An arginine on a strand of the target, an alpha/beta hydrolase from Brevundimonas, meets three CDR3 residues of the starting nanobody at once. Around it, the site includes two tyrosines and a loop bearing a proline and a methionine.

Target sequence: MSETFIQSTPHGDVTLEFDDDEQVIVWSPAGVKVGELTHREVDEDEPMVRLITHIFLEGEGGRYQGAGVMKRALVELQAYGYRMLCRPDDGISRDDGSHLTQDAPRFFARMESRGLVGRFG

Starting nanobody: QVQLQESGGGLVQAGGSLRLSCAASGSISNYGVRGWYRQAPGKQRELVAAILGPGKTHYANSVKGRFTISRDNAANTVYLQMNSLKPEDTAVYYCNVRRWLTVNRPYDYWGQGTQVTVSS

Nothing here is measured in a lab: structures are predicted, and each effect is judged by computation. Numbering runs sequentially along each chain, without an antibody scheme, and every swap is in the binder.

The arginine is target R83, met by binder W100, V103 and N104. In the binder's CDR2, L52 rests against target M48 and Y82, while G53 and P54 meet target Y80. This design is the first running best.

Q: Is the L52->W mutant predicted to bind worse than the running best?

A: No, they are comparable, and leucine stays. Tryptophan keeps the contacts with target M48 and Y82 and adds P47. Other contacts come and go, with binder L47 losing that same proline, so the larger ring seems to redistribute packing without a net gain.

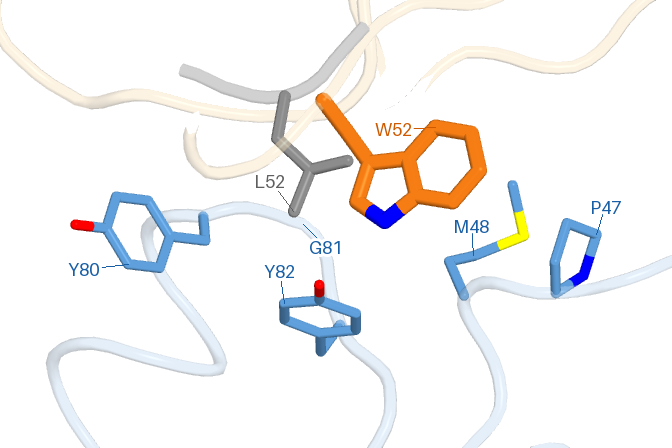
L52->W beside target P47, M48 and Y82, with the old side chain gray, the new one orange and target residues blue. Each close-up shows one of several predicted models, with close polar atoms joined by dashes; the text goes by what most predictions agree on, which may be fewer bonds.

Q: Do A50->N, L52->M and L101->M bring about stronger predicted binding?

A: No, it weakens, and none is kept. In CDR2, M52 adds target P47 to leucine's partners, and N50 only grazes target P47 and M48. Binder position 101 stays marginal to target Q78. These contacts explain neither the decline nor which swap causes it.

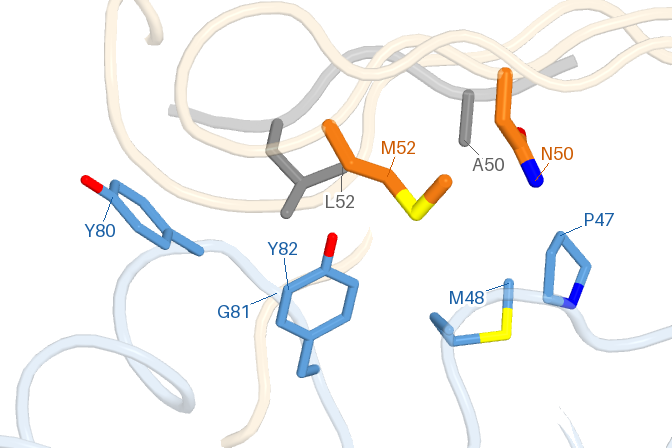
L52->M and A50->N near target P47, M48 and Y82.

Q: Would L52->D count as an affinity-maturing swap?

A: No, predicted affinity erodes sharply, so leucine remains. The mutant cannot be placed reliably on the target. Leucine lies against target M48 and Y82, and burying a short, charged aspartate among such greasy neighbours is probably costly.

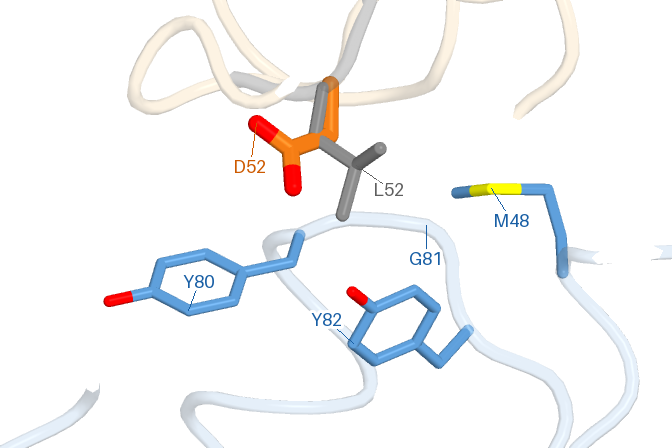
L52->D with target M48, Y80 and Y82.

Q: Does W100->Y favour or disfavour binding in the model?

A: It disfavours predicted binding and is dropped. The CDR3 tryptophan spans target Q78, G81, Y82 and R83 and hydrogen-bonds to the G81 backbone. Tyrosine touches only Q78 and G81 and loses the bond, suggesting that the indole's breadth and its NH both matter.

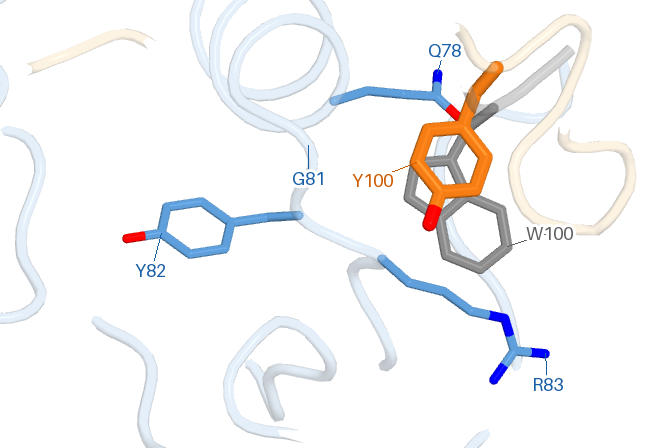
W100->Y against target Q78, G81, Y82 and R83.

Q: Is the P54->L mutant worth pursuing for binding?

A: Yes, it is predicted to bind better and becomes the running best. Proline at this CDR2 position touches only target Y80, whereas leucine also reaches E3, F18 and Y82. Its longer nonpolar side chain appears to fill an aromatic patch that proline's compact ring leaves open.

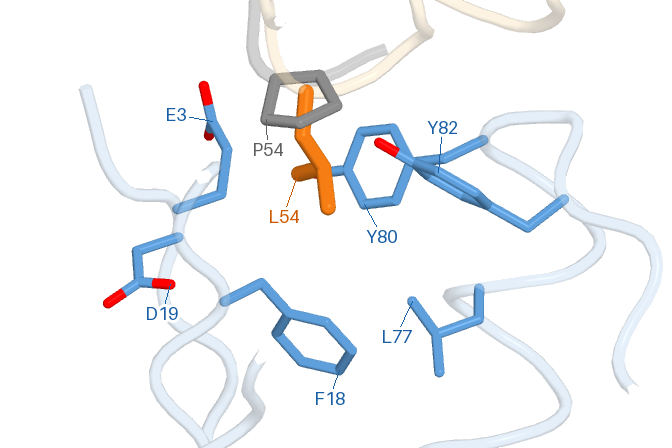
P54->L among target E3, F18, Y80 and Y82, with the old binder laid onto the new pose.

Q: Would ordering G55->L be expected to give me a better binder than I have now?

A: No, a worse one is predicted, so it is set aside. Glycine hardly reaches target D20, while the leucine bonds to it through its backbone and touches target M1. However, binder G53 loses its backbone hydrogen bond to target Y80, and binder L54 leaves target F18 and Y82. Those losses may outweigh the gains.

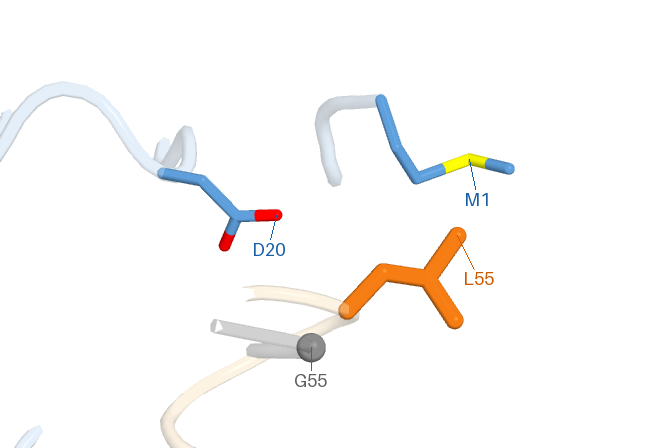
G55->L next to target M1 and D20.

Q: Is the mutant with Y31->D and L54->V worse at binding than the running best?

A: Yes, worse by prediction, and neither swap stays. In CDR1, D31 touches target A79 as tyrosine does. V54 holds target E3 and Y80 but misses F18 and Y82, and binder K56 loses its salt bridge to target E22. Valine's shorter reach is a plausible cause, though the aspartate may contribute.

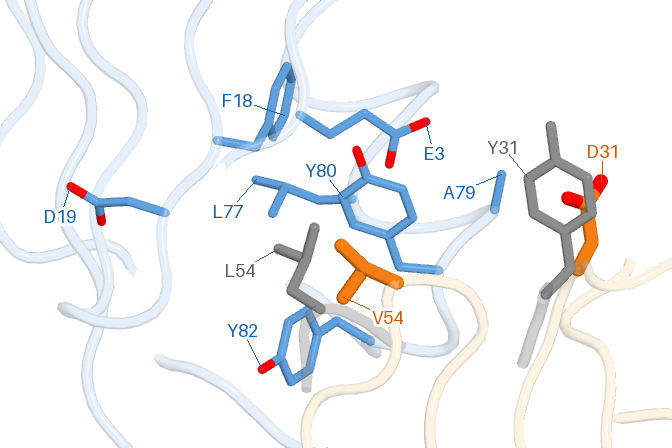
L54->V and Y31->D with target E3, F18, A79, Y80 and Y82.

Q: Does K56->L bring about stronger binding than that of the running best?

A: No, modelled binding weakens, and lysine is retained. This CDR2 lysine pairs with target E22, despite sitting near the positive target R50. Leucine only skims target D20, R50 and Y82. Losing the salt bridge apparently costs more than removing the repulsion saves.

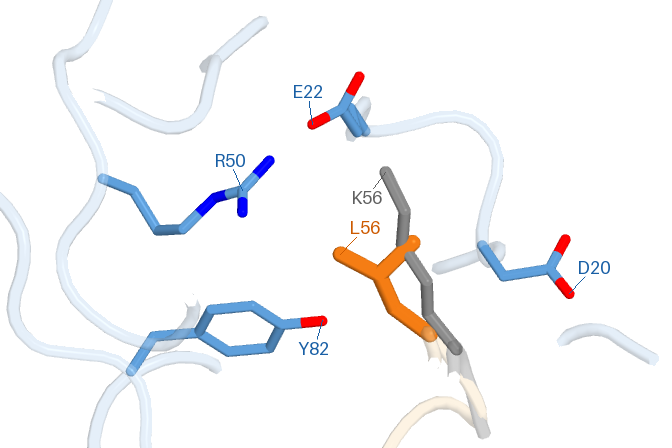
K56->L near target D20, E22, R50 and Y82.

Q: Would L52->G with T102->E be considered affinity-maturing?

A: No, computed affinity falls steeply, and both are discarded. No dependable arrangement emerges. Glycine removes the side chain that covers target P47, M48 and Y82, whereas binder T102 only brushes target Q78 and G115. That makes position 52 the likelier cause, without clearing the new charge.

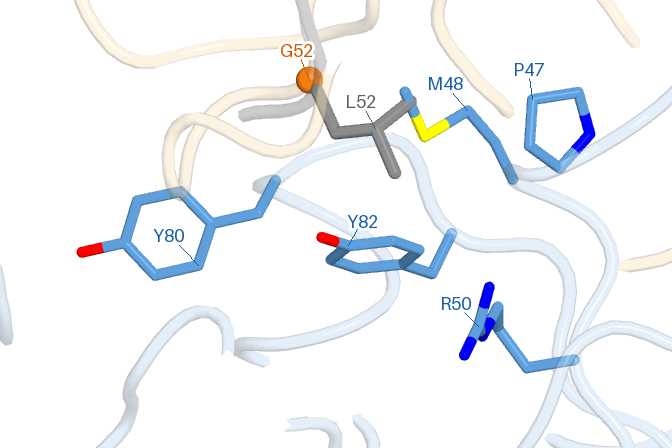
L52->G with target P47, M48 and Y82.

Q: Do V33->I and W100->P favour or disfavour binding to the target?

A: They strongly disfavour predicted binding and are not kept. The new contacts are too uncertain to read. Before the swaps, binder V33 touches target M48 and G81, as does W100. Proline removes the broad indole and constrains the CDR3 backbone, a likely penalty, although isoleucine's share is unknown.

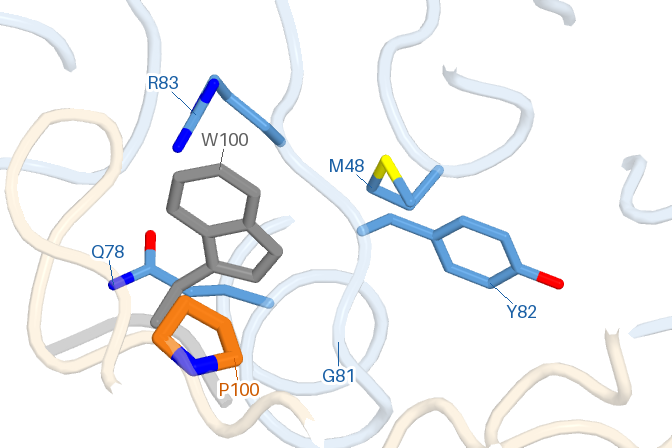
W100->P with target M48, Q78, G81 and R83.

Q: Is the mutant with H58->K, W100->T and V103->F worth pursuing?

A: No, it is predicted to bind far worse, and the running best stands. Three anchors change together: binder H58 on target E44 and P47, binder W100 around target G81, and binder V103 along target G115 to G118. Without a trustworthy structure, the loss cannot be divided among them.

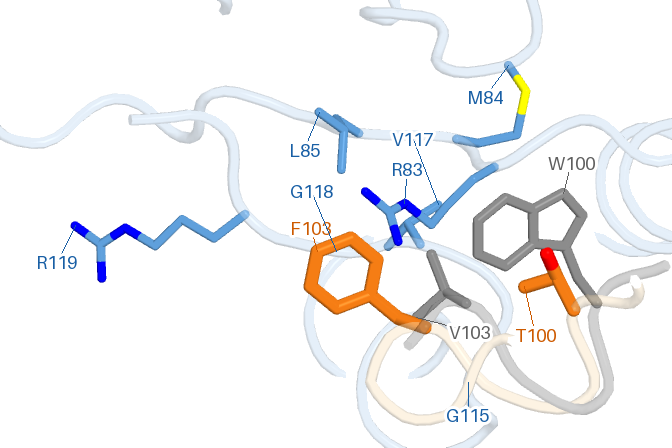
V103->F and W100->T near target R83, G115, V117 and G118.

Q: Would ordering L101->I with V103->S give me a better binder?

A: No, a worse one is expected, so neither is adopted. Binder position 101 remains peripheral. Serine preserves valine's backbone hydrogen bonds and adds bonds to the backbone of target V117 and G118, but its packing shrinks to V117 alone. Binder W100 also loses target Q78. The polar bonds seem a poor exchange for nonpolar contact.

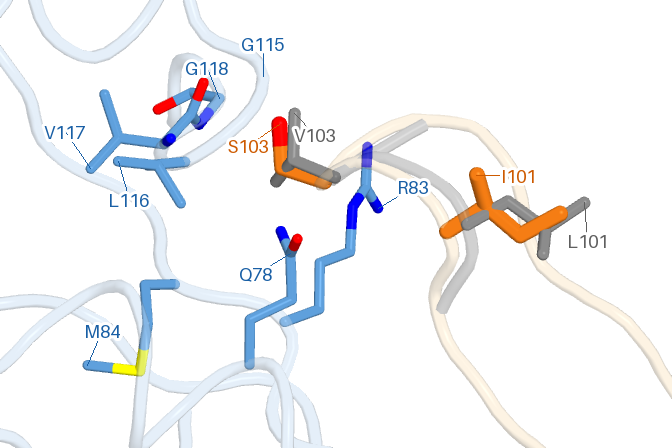
V103->S and L101->I with target Q78, R83 and G115 to G118.

Q: Is the mutant with N30->S and V33->Y predicted to bind worse than the running best?

A: No, the prediction is better, and both CDR1 swaps carry forward. Binder position 30 shifts from grazing target Y80 to grazing A79, while Y33 keeps target M48 and gives up G81. Elsewhere, binder L54 gains target D19 and binder T102 gains target G115. These small shifts do not clearly explain the improvement or single out either swap.

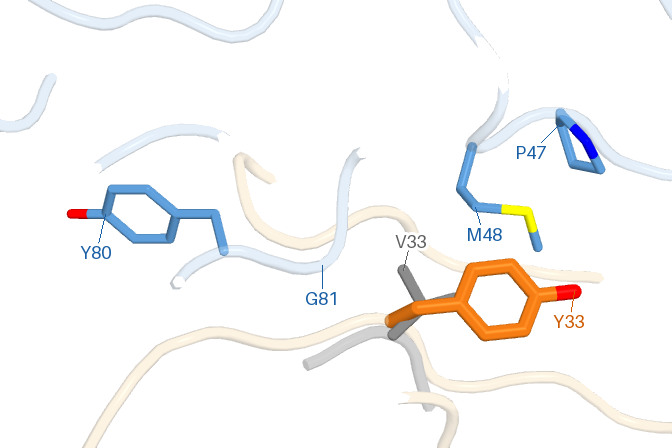
V33->Y beside target P47, M48 and G81.

Q: Do Y31->F, L52->M and G55->L bring about stronger binding?

A: Yes, stronger binding is predicted, making this the running best. F31 lets go of target Y80, and M52 keeps target P47, M48 and Y82. Binder L54 and L55 both touch target M1 and form backbone hydrogen bonds to target D20, with L54 also trading target F18 and D19 for S2. Since G55->L alone fared worse earlier, its effect probably depends on the surrounding sequence.

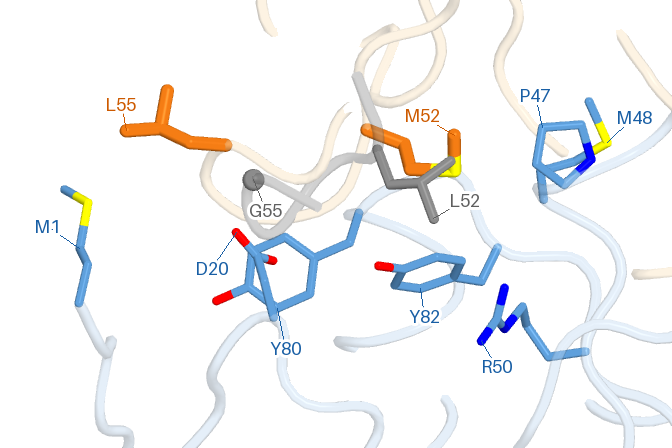
L52->M and G55->L with target M1, D20, P47, M48 and Y82.

Q: Would A50->Y with V103->I mature affinity?

A: No, predicted affinity drops greatly, and both are left behind. The mutant has no convincing placement. Binder A50 sits just at the edge of target P47, and binder V103 fits against target R83, G115, V117 and G118. Both swaps add bulk, so crowding at either spot is possible.

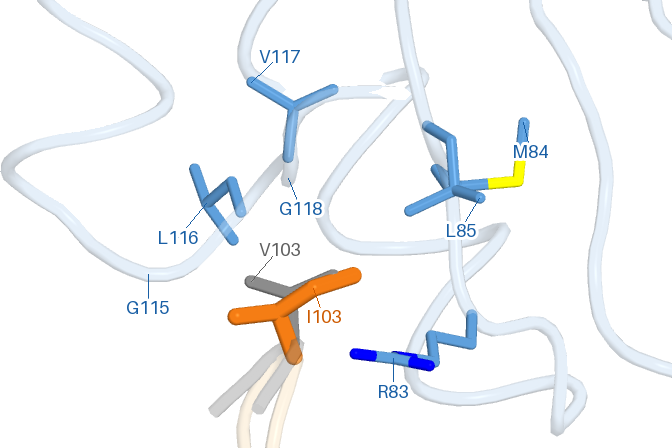
V103->I among target R83, G115, V117 and G118.

Q: Do G32->I and L54->F favour or disfavour modelled binding?

A: They disfavour it heavily, and the running best is unchanged. In CDR1, I32 makes only glancing contact with target A79 to G81, as glycine does. F54 retains target E3 and Y80 but loses M1 and S2, and binder residues 54 to 56 all lose their backbone bonds to target D20. New framework contacts with target D45 suggest that the added bulk shifts the nanobody.

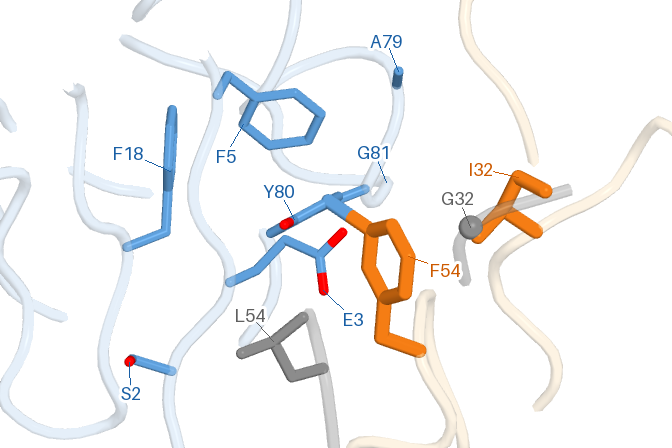
L54->F and G32->I near target S2, E3, A79 and Y80.

The best design overall carries N30->S, Y31->F, V33->Y, L52->M, P54->L and G55->L. It is predicted to bind far better than the start, with a confidently modelled interface.

Final nanobody: QVQLQESGGGLVQAGGSLRLSCAASGSISSFGYRGWYRQAPGKQRELVAAIMGLLKTHYANSVKGRFTISRDNAANTVYLQMNSLKPEDTAVYYCNVRRWLTVNRPYDYWGQGTQVTVSS

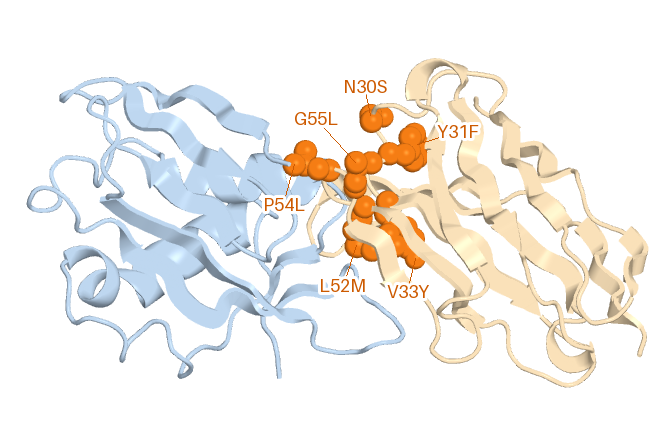
The whole final complex, with the target pale blue, the binder pale orange and side chains that differ from the start as orange spheres.

Q: What does this target want from a binder?

A: The predictions favour an interface carried by CDR2 and CDR3. In CDR3, they prefer tryptophan at 100, across target Q78 to R83, and valine at 103, against target G115 to G118. In CDR2, they favour a sizeable hydrophobic residue at 52 for target M48 and Y82, leucine at 54 beside target Y80, and lysine at 56 near the acidic target D20 and E22. Binder S30, F31, Y33, M52 and L55 are supported only in combination.

The predictions argue against aspartate at 52, leucine at 56 and tyrosine at 100. Less directly, since these swaps come with others, they discourage glycine at 52, resizing 54 or 103, and adding bulk at 32 or 50.